Design review of a nanobody against a Trinickia dinghuensis protein

The starting design was a 116-residue nanobody modelled against the loops and strands of a surface-adhesin protein E-like domain-containing protein from Trinickia dinghuensis. All structures and outcomes here were computed predictions, not measurements.

Target sequence: MCASREAVRILQVLRNLLVMMAVITSTSRAYGADWLLAYKDRDGQTDYDRATMVRTGSIVKVWTRTDFMPPKRVAGFRELIGRMVTREIVDCSSRTPATGQETLFDGHLQAVFTWDGDPVFREVSPDSNGAALVMLMCD

Starting nanobody: QVQLVESGGGLVQPGGRLRLSCAASGFTSPPAVMQWYRQSPGTERELVAAINLKGDYTDYGDSVKGRFTISRDNAKTTVYLEMNSLKPEDTATYYCSAYQPSYYYWGRGTQVTVSS

With each chain numbered sequentially, the binder's Val33, Leu47, Ala50, Tyr57 and Asp59 gathered around the target loop from Ala75 to Arg78. In CDR1, Thr28 and Ser29 met a second target loop at Gly117 and Asp118, while Ala32 rested on target Phe113. CDR3 lay across the target's strand residues Thr99, Glu102 and Trp115 and reached its Phe77 and Arg122. Each step was made on, and compared with, the best design so far, called the incumbent.

1. D59S shortened a CDR2 aspartate that hydrogen-bonded to the backbone of target Gly76. The change left the binder's predicted hold on the target much looser, and it was dropped. The variant could not be placed reliably, so there were no contacts to show whether that bond or something else was responsible.

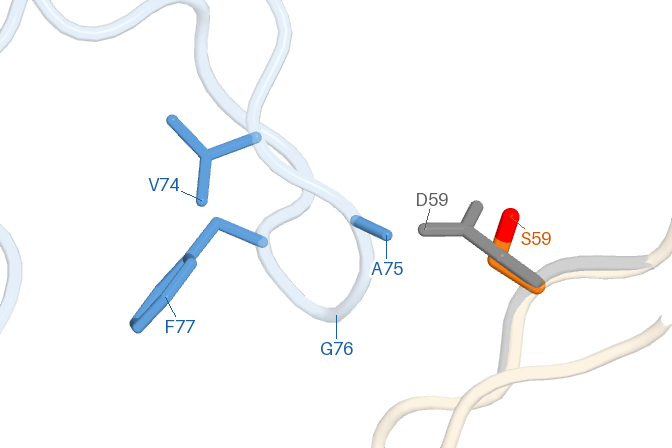
D59S laid onto the earlier pose, with the old side chain gray, the new one orange and target Val74 to Phe77 blue. Each close-up shows one of several predicted models, with close polar atoms joined by dashes; the text goes by what most predictions agree on, which may be fewer bonds.

2. P30V, V33I and Y104K came together. Binder Val33 sat against target Gly76 and Phe77, while Pro30 and Tyr104 grazed target Trp115 and Val74, respectively. In the model, the set appeared detrimental to binding and was not kept. Ile33 retained both partners, but Val30 and Lys104 found no lasting ones. Binder Gln35 gained a hydrogen bond to the target's Ala75 backbone, which may not have made up for those lost to target Glu102 and Thr99.

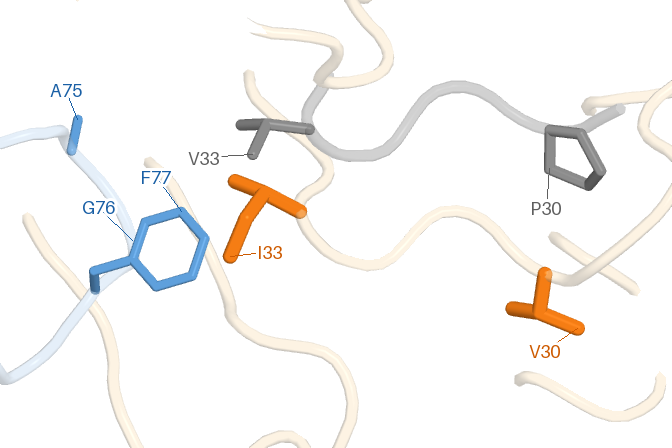
V33I and P30V with target Ala75, Gly76 and Phe77.

3. Y103R replaced a CDR3 tyrosine that leaned on target Arg122. The prediction was reduced binding, and the starting design stayed. Arg103 still lay against that arginine, while the backbone of binder Pro101 lost its hydrogen bond to target Thr99. Bringing two positive charges together may have unsettled CDR3.

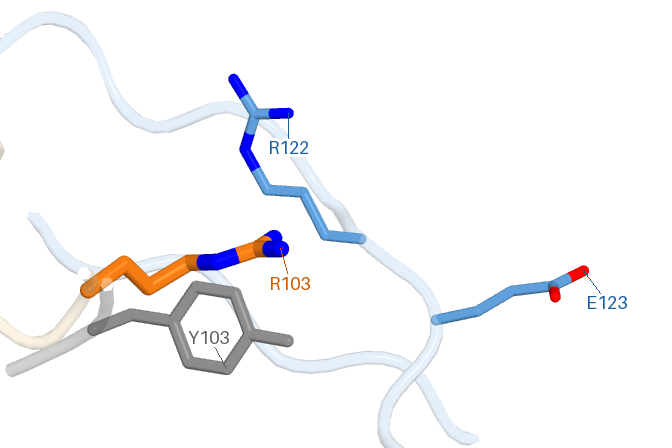
Y103R with target Arg122 and Glu123.

4. V33Q, P101K and S102N altered CDR1 and CDR3. Binder Val33 touched target Gly76 and Phe77, Pro101 met target Thr99, Glu102 and Trp115, and Ser102 hydrogen-bonded to target Glu102. The substitutions sharply reduced predicted affinity and were discarded. No dependable pose emerged. Losing proline's rigidity or putting a polar group against target Phe77 could have contributed, but neither was isolated.

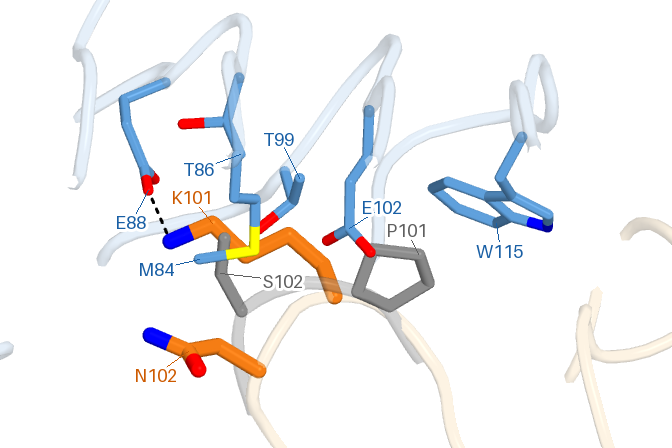
P101K and S102N with target Met84, Thr99, Glu102 and Trp115.

5. P30G, Y57R and S102N replaced a proline that brushed target Trp115, a tyrosine lying along target Gly76 to Arg78, and the serine bonded to target Glu102. Together they were expected to weaken the complex greatly, and none was retained. The binder's placement became uncertain. Repulsion between the new Arg57 and target Arg78 was one possible cause, though S102N was also common to this step and the previous one.

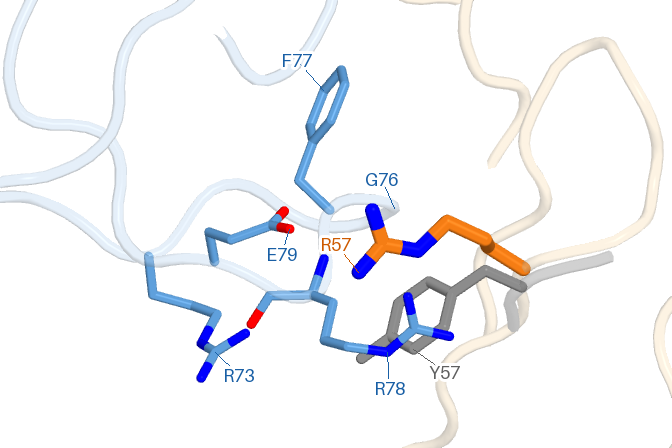
Y57R laid onto the earlier pose, with target Arg73, Gly76, Phe77 and Arg78.

6. A32G, V33A and Y99F each trimmed a side chain. Binder Ala32 had touched target Phe113, Val33 had touched target Gly76 and Phe77, and Tyr99 had met target Phe77 while hydrogen-bonding to Glu102. The variant's predicted affinity was higher, and it became the incumbent. Gly32 only skimmed target Phe77 and Phe113, Ala33 kept the valine's partners, and Phe99 settled against target Val74 and Leu104. Binder Thr28 and Ser29 gained hydrogen bonds to target Asp118 and Trp115, respectively, although Pro101 lost its bond to target Thr99. Less bulk may have let CDR1 sit closer while the phenylalanine found nonpolar company, but no single change could be credited.

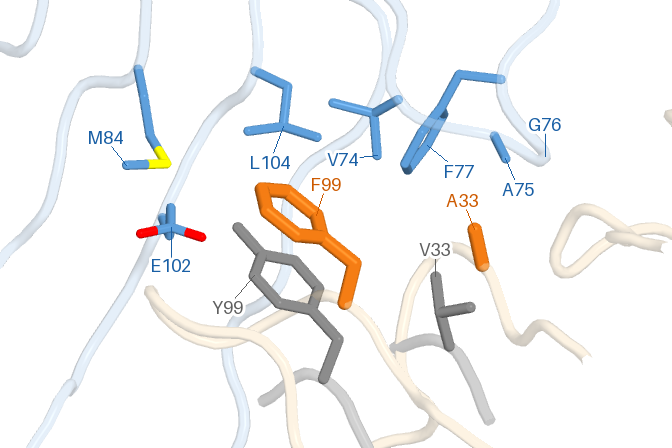
Y99F and V33A with target Val74, Phe77, Glu102 and Leu104.

7. Y103T put a small polar residue in place of the tyrosine resting on target Arg122. It left the modelled hold tighter and was carried forward with the changes from step 6. Thr103 made no consistent contact with the target, so new contacts did not explain the gain. Given the arginine result, a short, uncharged side chain may simply have been easier to accommodate here.

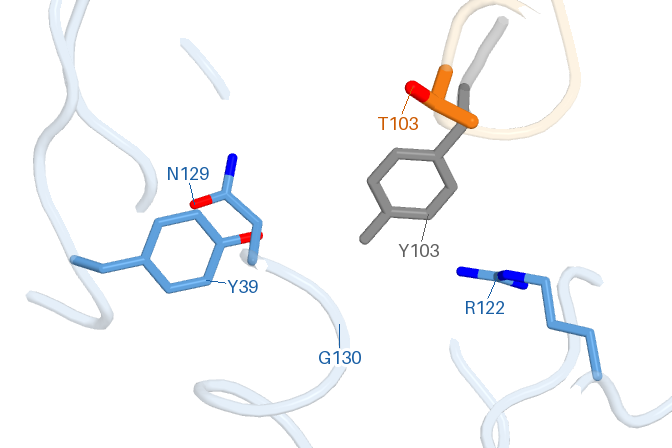
Y103T with target Tyr39, Arg122, Asn129 and Gly130.

8. G32A, N52D and F99P were combined. Binder Gly32 lightly touched target Phe77 and Phe113, Asn52 grazed target Gly76, and Phe99 by now nestled among target Val74, Met84 and Leu104. The combination appeared highly detrimental to computed binding, and the incumbent stood. Ala32 pressed on both target phenylalanines and Asp52 stayed marginal, while Pro99 had no stable partner. CDR1 lost its hydrogen bonds to target Trp115 and Asp118. Vacating the hydrophobic patch and crowding CDR1 were both plausible costs.

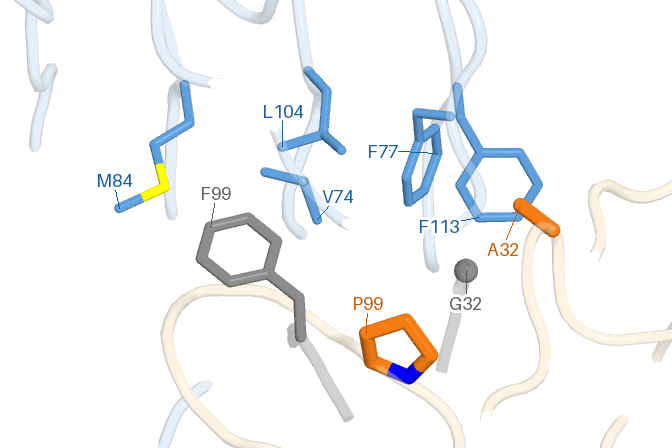
F99P and G32A with target Val74, Phe77, Met84, Leu104 and Phe113.

9. G32P, F99R and S102G replaced the glycine near target Phe77 and Phe113, the phenylalanine on the hydrophobic patch, and a serine hydrogen-bonded to target Thr99 and Glu102. The prediction was much weaker binding, so the set was dropped. Arg99 formed a salt bridge with target Glu102, Pro32 met target Phe77, Phe113 and Trp115, and the Gly102 backbone bonded to target Arg122. These gains apparently could not repay the loss of the phenylalanine's packing and of binder Ser29's grip on target Trp115.

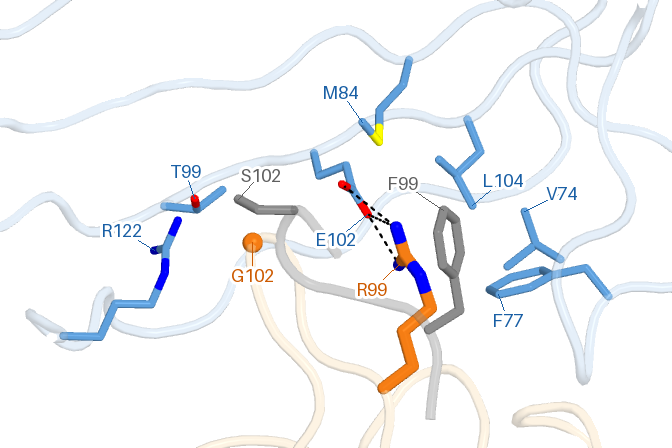
F99R and S102G with target Met84, Thr99, Glu102, Leu104 and Arg122.

10. G32M added a long side chain where glycine had only skimmed target Phe77 and Phe113. The substitution greatly reduced predicted affinity and was not kept. Met32 reached target Phe77, Leu104, Phe113 and Trp115, but binder Thr28 came off target Gly117, Ser29 lost its bond to target Trp115, and Ala33 left target Phe77. The methionine probably acted as a wedge, gaining contacts at its neighbours' expense.

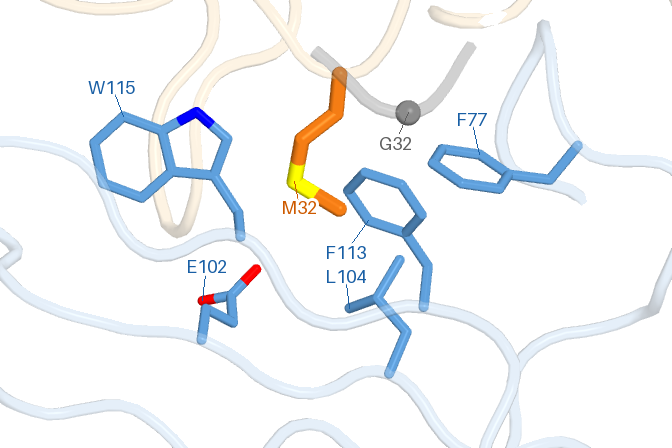
G32M with target Phe77, Leu104, Phe113 and Trp115.

11. T28K, A33V and Y104E came as a set. Binder Thr28 lay on target Gly117 and Asp118, bonding to the latter's backbone; Ala33 met target Gly76 and Phe77; and Tyr104 brushed target Arg73 to Ala75. The set was expected to weaken the complex severely, and the incumbent remained. Lys28 kept only its packing against target Asp118, Val33 touched the same residues as alanine, and Glu104 had no regular partner. Binder Ser29 and Gln35 lost packing on target Trp115 and Ala75, suggesting that larger residues had shifted CDR1.

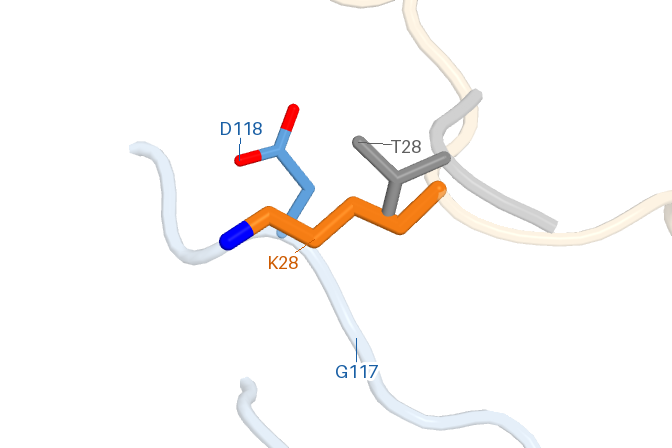
T28K with target Gly117 and Asp118, the old binder laid onto the new pose.

12. G32A, L53V and F99Y restored two starting residues and shortened a CDR2 leucine that rested on target Phe113. Binder Gly32 had grazed target Phe77 and Phe113, and Phe99 had covered the hydrophobic patch. Computed affinity was far lower than the incumbent's, and the variant was set aside. Val53 kept its contact, Ala32 met target Phe113 and Trp115, and Tyr99 returned to target Phe77 and Glu102. Binder Ser29 again lost target Trp115. The hydroxyl may have drawn the ring off the patch, while the alanine may have displaced CDR1.

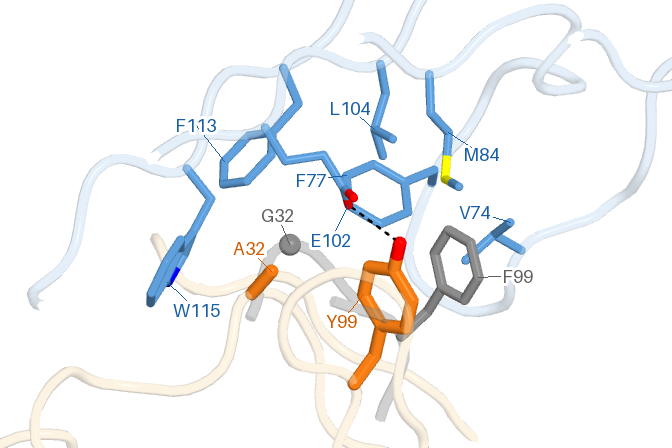
F99Y and G32A with target Phe77, Glu102, Phe113 and Trp115.

13. F99D exchanged the ring lying on target Val74, Met84 and Leu104 for a short acid. It left the predicted hold far looser, and phenylalanine stayed. No reliable binding arrangement was found. A carboxylate was probably ill suited both to those nonpolar residues and to nearby target Glu102.

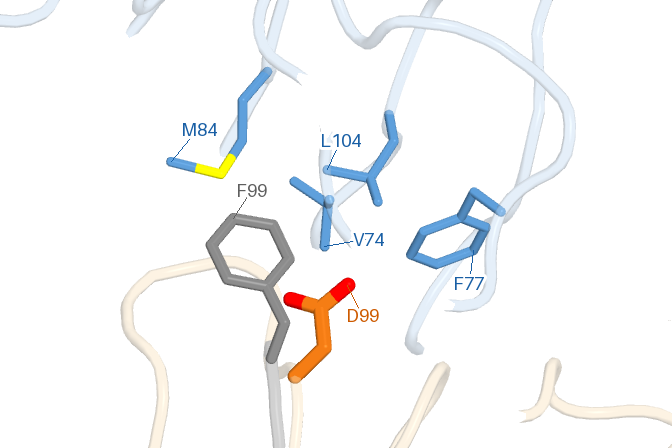
F99D laid onto the earlier pose, with target Val74, Phe77, Met84 and Leu104.

14. D59P replaced the aspartate hydrogen-bonded to the backbone of target Gly76. It appeared inconsequential for predicted binding, and the incumbent kept its aspartate. Pro59 made only glancing contact with that glycine, while binder Gln1 picked up contacts with target Arg122 and Glu123. The bond thus seemed dispensable in this design, which cautioned against blaming step 1 on its loss alone.

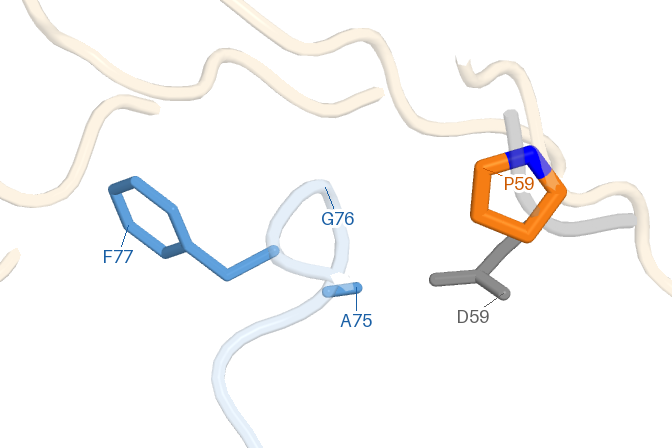
D59P with target Ala75, Gly76 and Phe77.

15. S29Y, P31T and D56Q were made together. Binder Ser29 lay against target Trp115 and bonded to it through the backbone, Pro31 skimmed target Phe113 and Trp115, and Asp56 just reached target Arg78. The prediction was a steep fall in binding, and the changes were dropped. The complex had no trustworthy pose, so crowding by the new tyrosine remained only a guess.

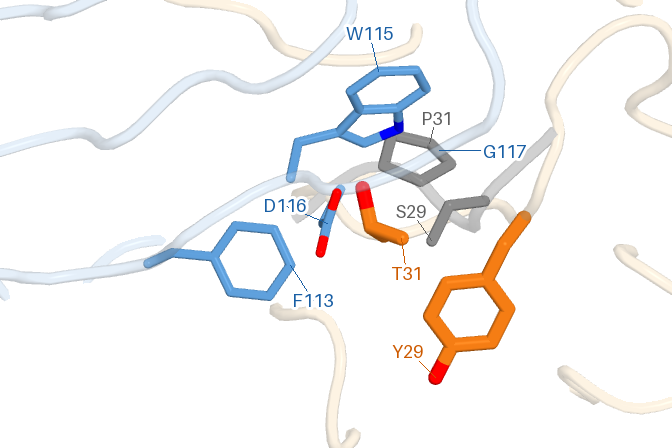
S29Y and P31T laid onto the earlier pose, with target Phe113, Trp115, Asp116 and Gly117.

16. A50Y enlarged a CDR2 alanine that sat against target Ala75. The substitution cut modelled affinity heavily and was not adopted. The variant could not be positioned with confidence. Two alanines in contact implied a close approach, probably with no room for an aromatic ring.

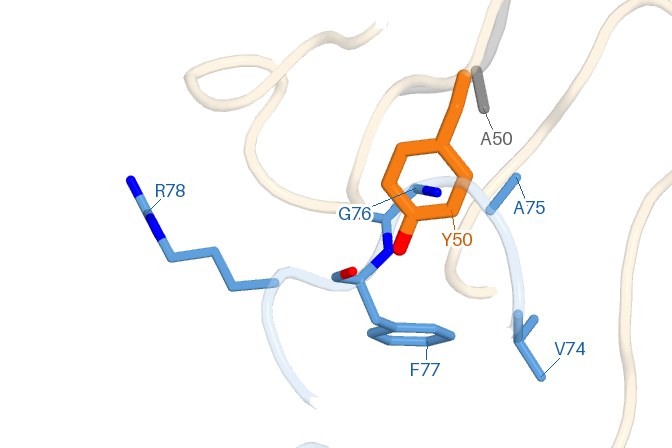
A50Y laid onto the earlier pose, with target Val74 to Arg78.

17. A33L lengthened the alanine against target Gly76 and Phe77. It was expected to weaken the complex greatly, and alanine was retained. No convincing pose resulted, but limited space was the likely reason. That reading agreed with the isoleucine, glutamine and valine variants, although each of those had carried other changes.

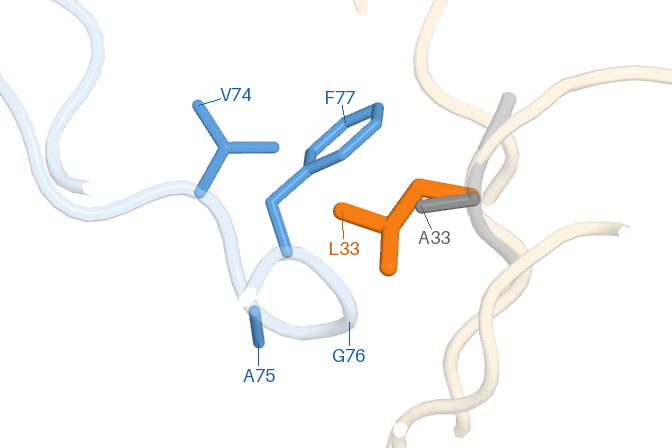
A33L laid onto the earlier pose, with target Val74 to Phe77.

The best design was the incumbent from step 7, carrying A32G, V33A, Y99F and Y103T. It was predicted to bind far better than the start, with a confidently modelled interface.

Final nanobody: QVQLVESGGGLVQPGGRLRLSCAASGFTSPPGAMQWYRQSPGTERELVAAINLKGDYTDYGDSVKGRFTISRDNAKTTVYLEMNSLKPEDTATYYCSAFQPSTYYWGRGTQVTVSS

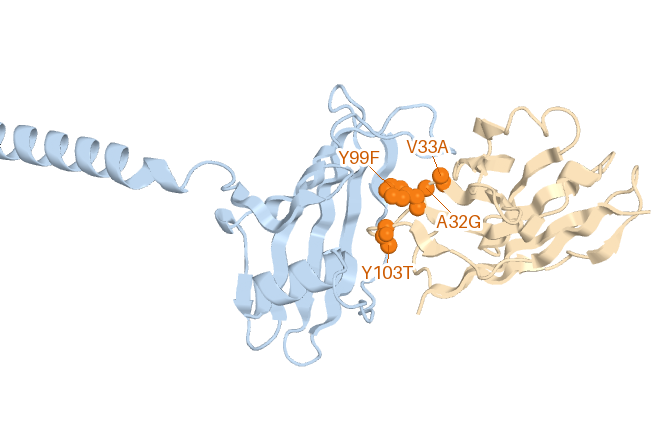
The whole final complex, with the target pale blue, the binder pale orange and side chains that differ from the start as orange spheres.

The predictions favored a binder that stayed small where the target came close: glycine at 32 beside target Phe77 and Phe113, and alanine at 33 and 50 against the target's Ala75 to Phe77 loop. Binder Gln35, Leu47 and Tyr57 also held that loop, and Leu53 covered target Phe113. At binder position 99 they favored phenylalanine on target Val74, Met84 and Leu104, and at 103 a short, neutral threonine over tyrosine or arginine.

The favored design also had small polar residues, Thr28 and Ser29, hydrogen-bonded to target Asp118 and Trp115, while its Gln100, Pro101 and Ser102 held the target strands around Thr99, Glu102 and Trp115. The predictions went against bulk at binder positions 32, 33 and 50 and against every variant with charge or proline at 99. Position 59 tolerated proline in the improved design but not serine in the starting one. Extra contacts at one residue were a poor guide when they came at the cost of CDR1's fit against target Trp115 to Asp118.